# Shaping an antibody against the small subunit of exodeoxyribonuclease 7

The target was the exodeoxyribonuclease 7 small subunit from Pseudomonadota: MSADVKAMSFEDALRELEQVVGKLERGEVPLDDSIALYERGAKLKKRCEAKLKEAEEKVAKLTLDGDGQPTGTEPLDG

The starting binder was an antibody Fv: VH: QVQLVESGGGVVQPGRSLRLSCAASGFRFKYYDMHWVRQAPGKGLEWVAVIFVLVNFTYYADSVKGRFTISRDNSKNTLYLQMNSLRAEDTAVYYCARIQEVPDDVDLSLGIWGQGTMVTVSS VL: DIQMTQSPSTLSASVGDRVTITCRASQSISTYLAWYQQKPGKAPKLLIYKASNLQSGVPLRFSGSGSGTEFTLTISSLQPDDFATYYCQQARFLPTFGQGTKVEIK

Computed backbone of the complex, before any changes:
């Protein structure tokens, strides 16, 4: 994962990811540029996933710490 | 156990439509990009389409652009392929596939495959 | 698209032979290459990802190597279960597959 992506907030990474995939879907870039965009998008997506999993783990931990009983964890899908 | 099961294949005339489904179980479907890959009888593998998690991104092979639509319903753990304006060259076994989980990398290998559903387009 | 070319198209071998299959990419794919095994009437099965990483449950006689544009799959001592068709796939960009290598019993 590139060093600049590792430092991005979830919101910045998601915003850039949406821009990258928009360019790819329009199909208006040459092959070499499309490969570079796809690689950038994949890194941004991994960053977003990492931040979401981190947040899910914090929510699950707080739910269990309450009474030591599972009360359920809500999905963090969005 | 991790499993993908395709359904919805059949025999149809050219110009007609079919919708394929892929039911996922044994893993958290909402966390994985999903693909469709097809294989014409006696031929090799041909990638068809991808759908990402997190963002509204879908992408298609040139051979199916404008005719096929990939979609997903994470609440039902189901992947779909809507195939419109079918042609004889779309005749193939259609597989759904999940990306391989590779730590700290963005590898696009396909780690889990269904057994496929046959689509035959003939006059 | 990144084109993938496999060689040979067909390979005849005996149990116990060392088998090598080559895959060449039209441009660099770094180490983003996968190998699949497919038996008649069955779905492909991932053997190797990222050029050299053995997928869980795959016998140790399978190995992969290469980077850039040239990659190999090696079966160190062919077993009866290994007669199948093998595909490479570049995994750097939107997937493309080699045309396959059929390994037949001699």
């Amino acid at each position: 994962m590139s060093a600049d992506v590792k430092a991005m907030s979830f919101e910045d990474a998601l915003r850039e990811l949406e821009q990258v995939v928009g360019k790819l879907e329009r199909g208006e870039v040459p092959l070499d540029d499309s490969i570079a965009l796809y690689e950038r998008g994949a890194k941004l997506k991994k960053r977003c996933e990492a931040k979401l999993k981190e947040a899910e783990e914090k929510v699950a931990k707080l739910t269990l710490d309450g009474d030591g009983q599972p009360t359920g964890t809500e999905p963090l899908d969005g | 156990q991790v499993q993908l099961v395709e359904s919805g294949g059949g025999v149809v005339q050219p110009g007609r439509s079919l919708r394929l489904s892929c039911a996922a179980s044994g893993f958290r479907f909402k966390y994985y990009d999903m693909h469709w890959v097809r294989q014409a009888p006696g031929k090799g593998l041909e990638w068809v389409a991808v759908i990402f998690v997190l963002v509204n991104f879908t992408y298609y092979a040139d051979s199916v652009k404008g005719r096929f639509t990939i979609s997903r319903d994470n609440s039902k753990n189901t992947l779909y392929l809507q195939m419109n304006s079918l042609r004889a060259e779309d005749t193939a076994v259609y597989y759904c596939a999940r990306i391989q989980e590779v730590p700290d990398d963005v590898d696009l290998s396909l780690g889990i495959w269904g057994q496929g559903t046959m689509v035959t387009v003939s006059s | 698209d990144i084109q993938m070319t496999q060689s040979p198209s067909t390979l005849s071998a005996s149990v116990g032979d060392r088998v090598t299959i080559t895959c060449r990419a039209s441009q660099s794919i770094s180490t983003y290459l996968a190998w699949y095994q497919q038996k008649p009437g069955k779905a492909p099965k991932l053997l190797i990802y990222k050029a050299s990483n053995l997928q869980s449950g795959v016998p140790l006689r399978f190995s992969g190597s290469g980077s850039g544009t040239e990659f190999t799959l090696t079966i160190s001592s062919l077993q009866p279960d290994d007669f199948a068709t093998y595909y490479c796939q570049q995994a750097r960009f939107l997937p493309t597959f080699g045309q396959g290598t059929k390994v037949e019993i001699k």

The site lay on the target's helices, where Leu17, Val21, Ile35 and Tyr38 offered hydrophobic surface and Lys45, Glu49 and Glu56 supplied charge. Residues are numbered sequentially along each chain, without an antibody numbering scheme.

All structures and binding changes were computed, and none was measured in a laboratory. Each design made one change to the incumbent, the best binder up to that point.

## 1. Heavy-chain Lys30Asn

Heavy-chain Lys30, in CDR-H1, only grazed the target's Glu56. With asparagine there, the predicted grip on the target loosened greatly, and the change was dropped. No reliable bound structure emerged. Lost attraction to the glutamate may have contributed, but so faint a contact did not explain the size of the loss.

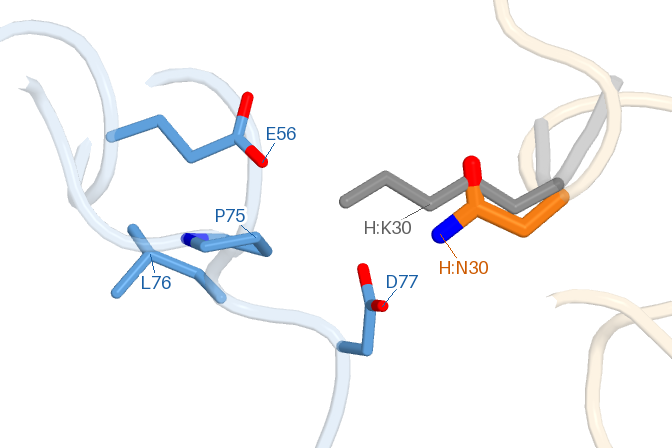
Heavy-chain Lys30Asn overlaid on the earlier pose near target Glu56, with the old side chain gray, the new one orange and target residues blue. Each close-up shows one of several predicted models, with close polar atoms joined by dashes; some don't hold up in repeat predictions, and the text doesn't count them.

## 2. Light-chain Phe93Trp

Light-chain Phe93, in CDR-L3, nestled against target Leu31, Ser34, Ile35 and Tyr38. Swapping in tryptophan was predicted to leave a weaker binder, so phenylalanine stayed. The variant could not be placed with confidence; perhaps the double ring was too large for this patch.

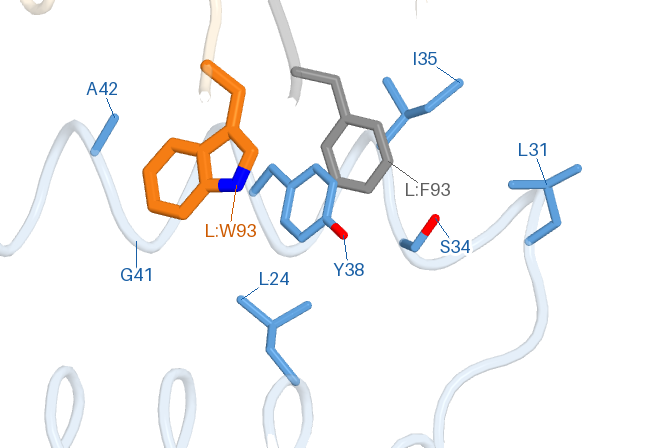
Light-chain Phe93Trp among target Leu31, Ser34, Ile35 and Tyr38.

## 3. Light-chain Arg92Ser

Light-chain Arg92, also in CDR-L3, lay against target Ile35 and Glu39 and formed a salt bridge with the latter. Serine weakened modelled binding, and the incumbent stood. Its contacts were uncertain, but it was probably too short to cover Ile35 as arginine's long stem had.

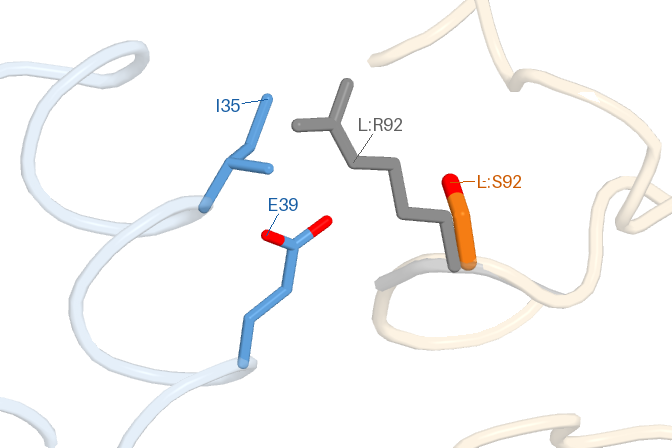
Light-chain Arg92Ser beside target Ile35 and Glu39.

## 4. Heavy-chain Val53Ser

Heavy-chain Val53, in CDR-H2, brushed target Lys45 and Glu49. The call for serine was that predicted binding went sharply up, and this design became the incumbent. Serine touched the same pair just as lightly, so the contacts did not explain the gain. A small hydroxyl-bearing side chain plausibly suited these charged neighbours better than a branched, greasy one.

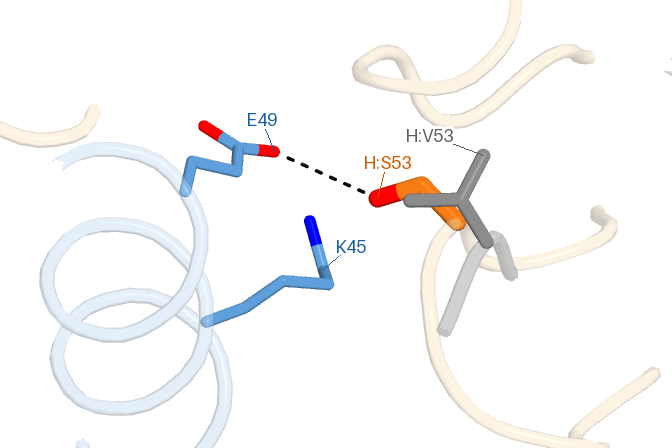
Heavy-chain Val53Ser beside target Lys45 and Glu49.

## 5. Heavy-chain Val102Leu

Heavy-chain Val102, in CDR-H3, made a backbone hydrogen bond to target Lys46. Modelling leucine there suggested essentially unchanged binding, and valine was retained. The bond persisted, presumably because a main-chain interaction depended little on which aliphatic side chain was attached.

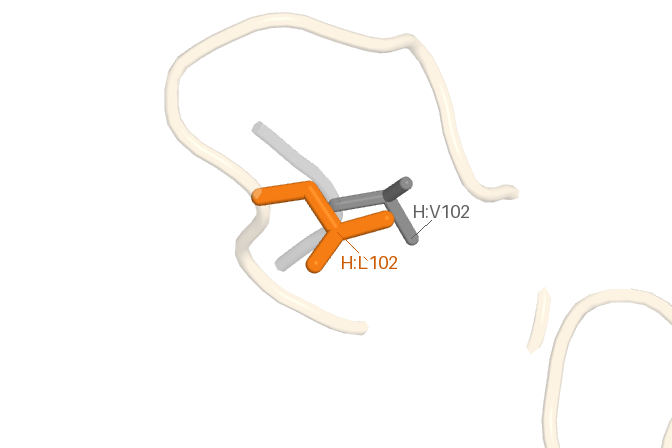
Heavy-chain Val102Leu, with no target residue near enough to be drawn.

## 6. Heavy-chain Leu54His

Heavy-chain Leu54, in CDR-H2, rested on target Cys48, Glu49 and Leu52. Histidine was predicted to reduce affinity severely relative to the incumbent, and was rejected. No dependable pose was found. A flat, polar ring was probably a poor substitute for leucine on this partly nonpolar surface.

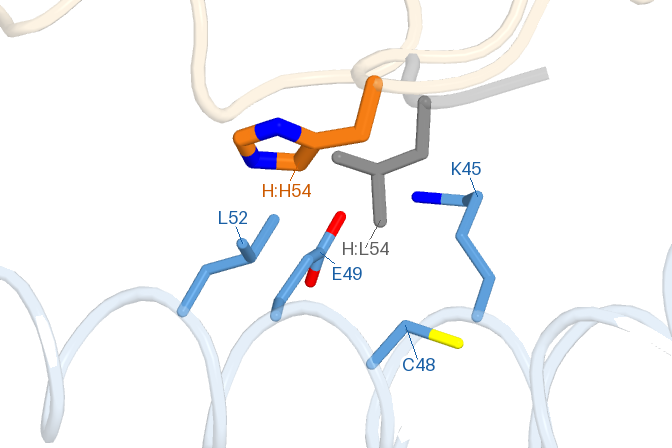
Heavy-chain Leu54His near target Cys48, Glu49 and Leu52.

## 7. Heavy-chain Ser53Glu

Glutamate replaced heavy-chain Ser53, which lightly touched target Lys45 and Glu49. The computed hold on the target slackened greatly, so serine remained. The bound arrangement was unresolved. Although glutamate could in principle pair with Lys45, its extra length and repulsion from Glu49 may have mattered more.

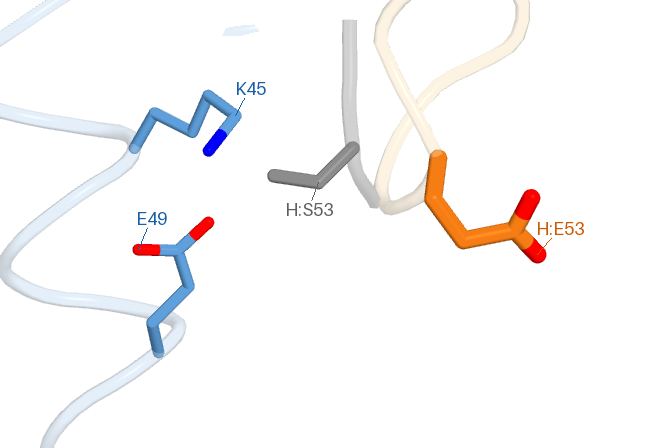
Heavy-chain Ser53Glu with target Lys45 and Glu49.

## 8. Light-chain Tyr32Pro

Light-chain Tyr32, in CDR-L1, made only glancing contact with target Glu39. Putting proline in its place gave a weaker predicted binder, which was set aside. Proline made no consistent target contact. It may have distorted the loop or removed support that the tyrosine ring gave its neighbours.

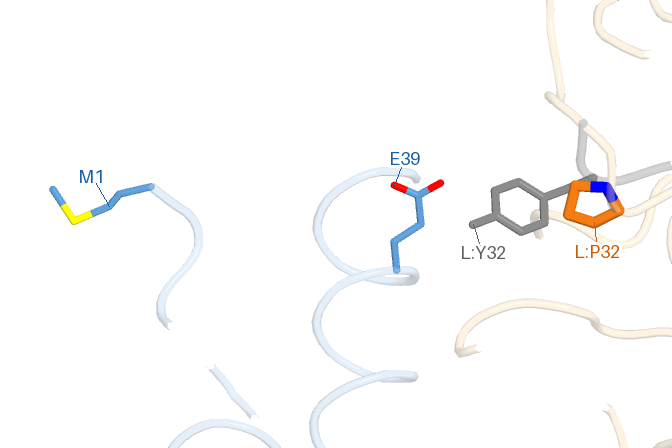
Light-chain Tyr32Pro with target Met1 and Glu39.

## 9. Heavy-chain Ser53Phe

Heavy-chain Ser53, at the fringe of target Lys45 and Glu49, was changed to phenylalanine. This weakened predicted binding drastically and was discarded. No trustworthy complex resulted. Together with valine and glutamate, phenylalanine suggested that this position had little tolerance for bulk, whether charged or hydrophobic.

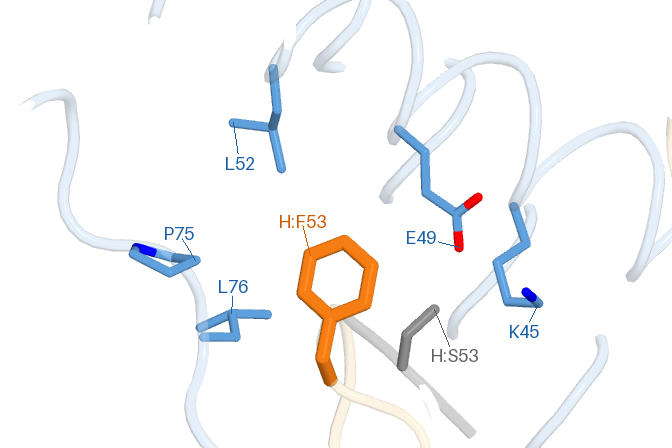
Heavy-chain Ser53Phe near target Lys45, Glu49 and Leu52.

## 10. Heavy-chain Tyr31Lys

Heavy-chain Tyr31, in CDR-H1, lay across target Glu49, Leu52, Lys53 and Glu56, and hydrogen-bonded to Glu56. For lysine, the computed verdict was that binding fell steeply, and tyrosine was kept. The new contacts could not be established. A positive charge near two glutamates apparently could not make up for the ring's broad packing.

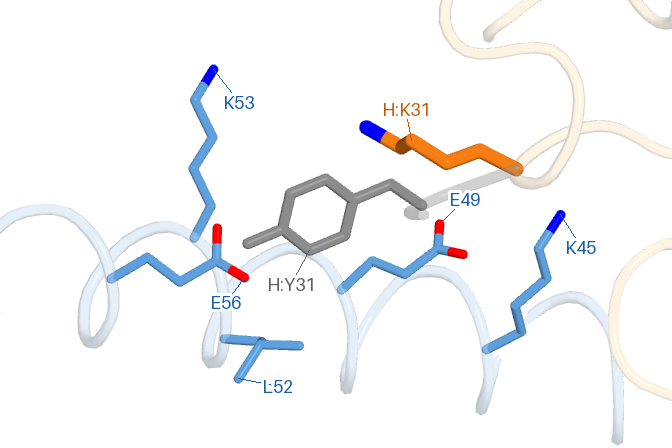
Heavy-chain Tyr31Lys alongside target Glu49, Leu52, Lys53 and Glu56.

## 11. Light-chain Arg92Asp

In the incumbent, light-chain Arg92 leaned on target Ile35 without its earlier salt bridge. Evaluating aspartate there pointed to far poorer predicted binding, so arginine stayed. The model settled on no credible pose. Aspartate probably shared serine's lack of reach while adding a negative charge near target Glu39.

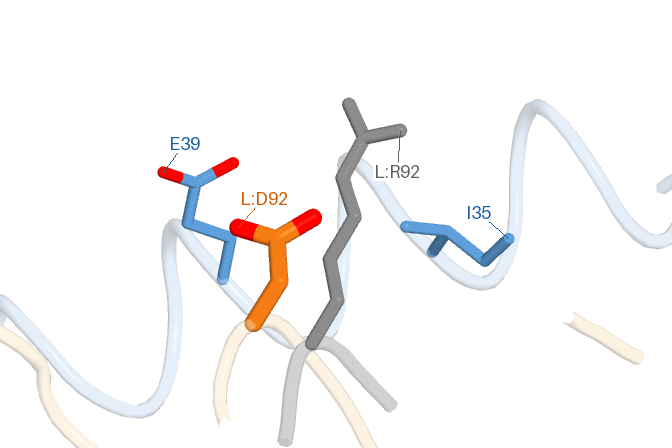
Light-chain Arg92Asp beside target Ile35 and Glu39.

## 12. Heavy-chain Phe52Trp

Heavy-chain Phe52, in CDR-H2, pressed against target Val21, Tyr38 and Lys45. Compared with the incumbent, the tryptophan design was predicted to enhance affinity, and the change was carried forward with Ser53.

Tryptophan kept those contacts, reached target Leu17 and Gly41, and hydrogen-bonded to Tyr38. Heavy-chain Phe57 also gained contact with that tyrosine. The larger ring likely filled space left by glycine's lack of a side chain, while offering an NH donor that phenylalanine lacked.

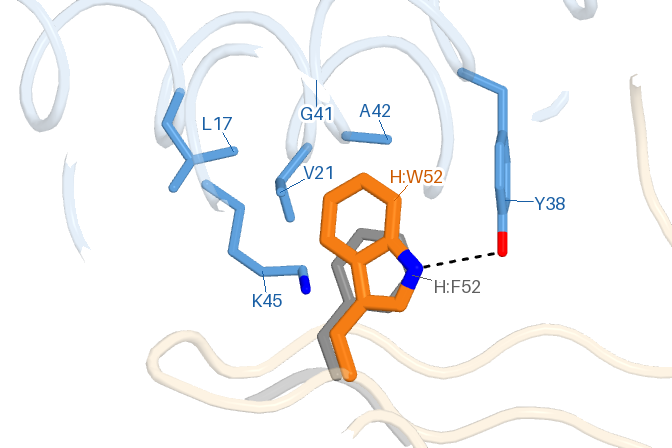
Heavy-chain Phe52Trp among target Leu17, Val21, Tyr38, Gly41 and Lys45.

## 13. Heavy-chain Val50Trp

Heavy-chain Val50, in CDR-H2, scarcely reached target Tyr38. With tryptophan there, the modelled grip loosened, and the incumbent held.

The new ring did pack against Tyr38, and heavy-chain Val106 gained a backbone hydrogen bond to it, but heavy-chain Trp52 lost its own bond to that residue. Target Glu49 also lost packing from heavy-chain Tyr31 and Leu54 and came close to the like-charged heavy-chain Asp33. The added bulk seemed to buy local contact at the expense of the wider fit.

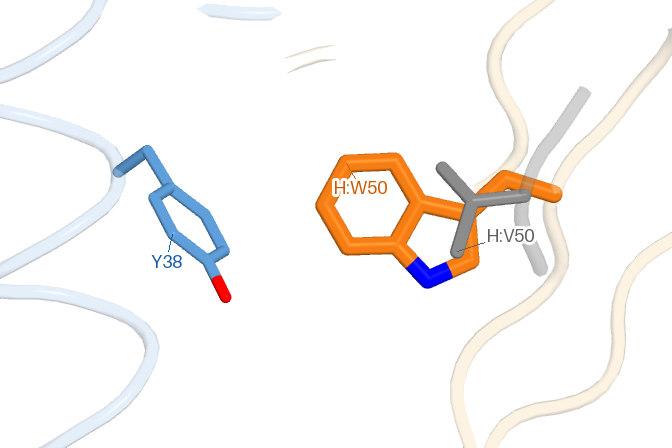
Heavy-chain Val50Trp next to target Tyr38.

## 14. Heavy-chain Leu108Phe

Heavy-chain Leu108, in CDR-H3, sat against target Tyr38. Exchanging it for phenylalanine yielded a stronger predicted binder, and the change joined Ser53 and Trp52 in the incumbent.

Phenylalanine covered target Ala42 as well as Tyr38. Elsewhere, heavy-chain Thr58 regained a backbone hydrogen bond to target Glu25, while heavy-chain Leu54 lost its packing with target Glu49. The broader ring probably made use of room above the small alanine.

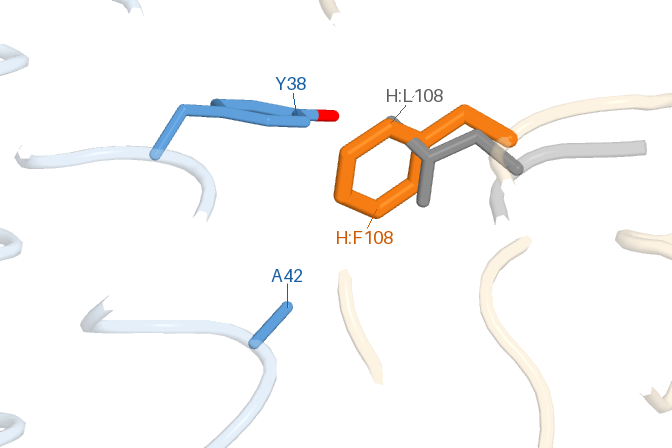
Heavy-chain Leu108Phe with target Tyr38 and Ala42.

## 15. Heavy-chain Trp52Phe

Heavy-chain Trp52 contacted target Leu17, Val21, Tyr38, Gly41 and Lys45, with a hydrogen bond to Tyr38. Restoring phenylalanine greatly weakened computed binding, so tryptophan stayed. No convincing pose remained, consistent with the indole's reach and hydrogen bond being important. The loss exceeded the earlier gain, perhaps because heavy-chain Phe108 had altered the surrounding fit.

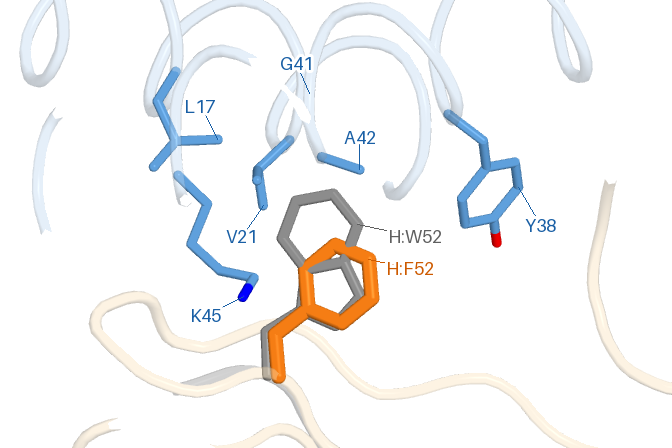
Heavy-chain Trp52Phe among target Leu17, Val21, Tyr38, Gly41 and Lys45.

## 16. Light-chain Phe93Leu

Light-chain Phe93 still lay against target Leu31, Ser34, Ile35 and Tyr38. The prediction for leucine was that binding went far down, and it was not adopted.

Leucine kept only Ile35 and Tyr38. Light-chain Ile2 also lost its contact with target Ile35, and hydrogen bonds vanished between light-chain Gln27 and target Asp32 and between heavy-chain Thr58 and target Glu25. A restored salt bridge from light-chain Arg92 to target Glu39 did not compensate. Since tryptophan had also fared worse, phenylalanine appeared to match this patch in size and shape.

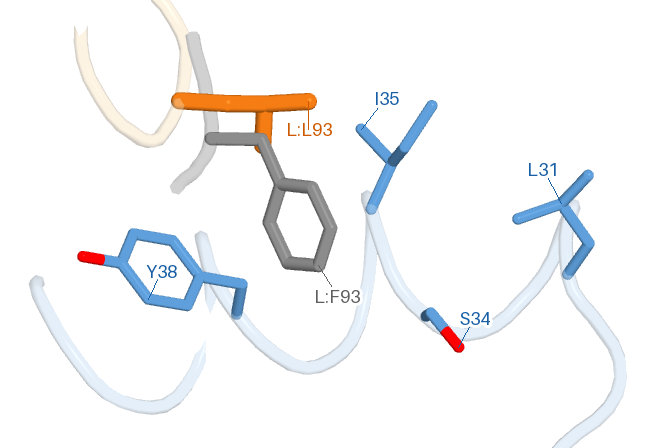
Light-chain Phe93Leu among target Leu31, Ser34, Ile35 and Tyr38.

## 17. Light-chain Arg92Ile

Isoleucine replaced light-chain Arg92, which rested on target Ile35. The calculation suggested much the same binding, and the incumbent was retained. Isoleucine preserved that packing, although light-chain Ile2 lost its contact with Ile35 and heavy-chain Thr58 its bond to target Glu25. Set beside serine and aspartate, this implied that nonpolar reach mattered more here than positive charge.

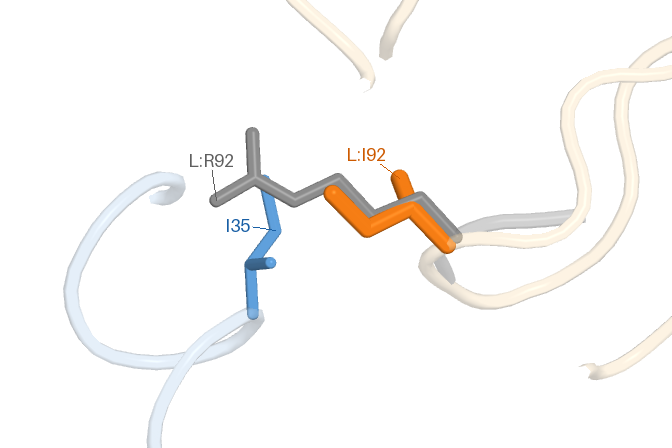
Light-chain Arg92Ile beside target Ile35.

## 18. Light-chain Gln27Lys

Light-chain Gln27, in CDR-L1, hydrogen-bonded to target Asp32. Lysine was expected to roughly preserve the incumbent's affinity, and glutamine stayed. A salt bridge replaced the hydrogen bond, but competition from water may have left the two interactions worth about the same.

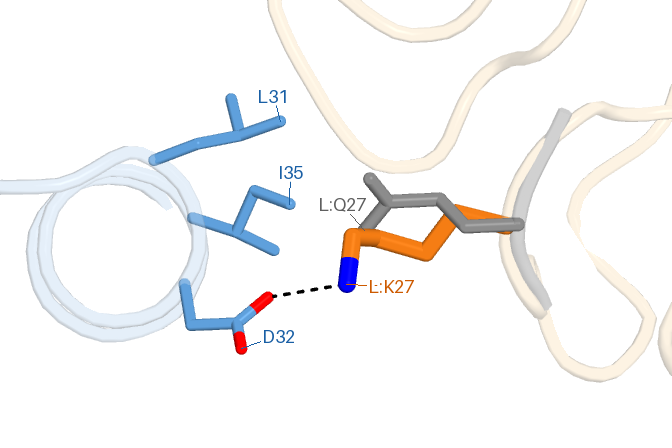
Light-chain Gln27Lys near target Leu31, Asp32 and Ile35.

## What the predictions favored

The best binder overall was design 14, carrying heavy-chain Phe52Trp, Val53Ser and Leu108Phe: VH: QVQLVESGGGVVQPGRSLRLSCAASGFRFKYYDMHWVRQAPGKGLEWVAVIWSLVNFTYYADSVKGRFTISRDNSKNTLYLQMNSLRAEDTAVYYCARIQEVPDDVDFSLGIWGQGTMVTVSS VL: DIQMTQSPSTLSASVGDRVTITCRASQSISTYLAWYQQKPGKAPKLLIYKASNLQSGVPLRFSGSGSGTEFTLTISSLQPDDFATYYCQQARFLPTFGQGTKVEIK

It was predicted to bind far better than the starting antibody, and its interface was modelled with confidence. In that structure heavy-chain Ser53 hydrogen-bonded to target Lys45 and Glu49, and heavy-chain Lys30 formed a salt bridge with target Glu56, possible reasons why two seemingly marginal positions had been so sensitive.

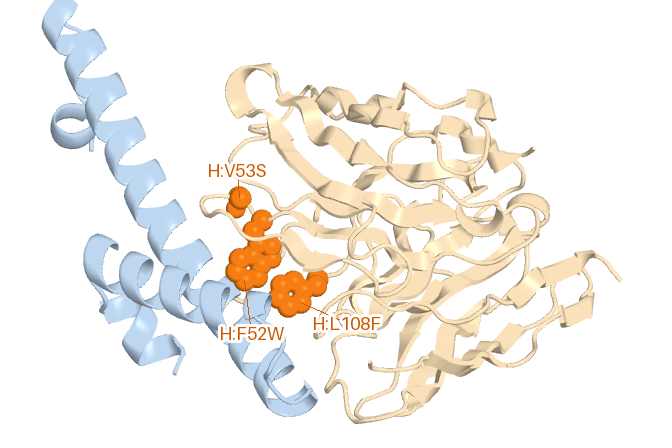
The whole final complex, with the target pale blue, the binder pale orange and the side chains that differ from the start as orange spheres.

The predictions favored a binder that surrounded target Tyr38 with well-fitted aromatics: tryptophan at heavy-chain 52, and phenylalanine at heavy-chain 108 and light-chain 93. Along the target's charged stretch from Lys45 to Glu56, they preferred heavy-chain lysine at 30, tyrosine at 31, a small polar serine at 53 and a hydrophobic leucine at 54. Light-chain 92 appeared to need enough hydrocarbon to cover target Ile35, from either arginine or isoleucine. Heavy-chain 102 and light-chain 27 each tolerated the one alternative tried.

The predictions argued against bulk at heavy-chain 50 and 53, acidic side chains near target Glu39 or Glu49, proline at light-chain 32, and either a larger or a smaller side chain at light-chain 93. Added contact was favored where it left the surrounding interface largely intact.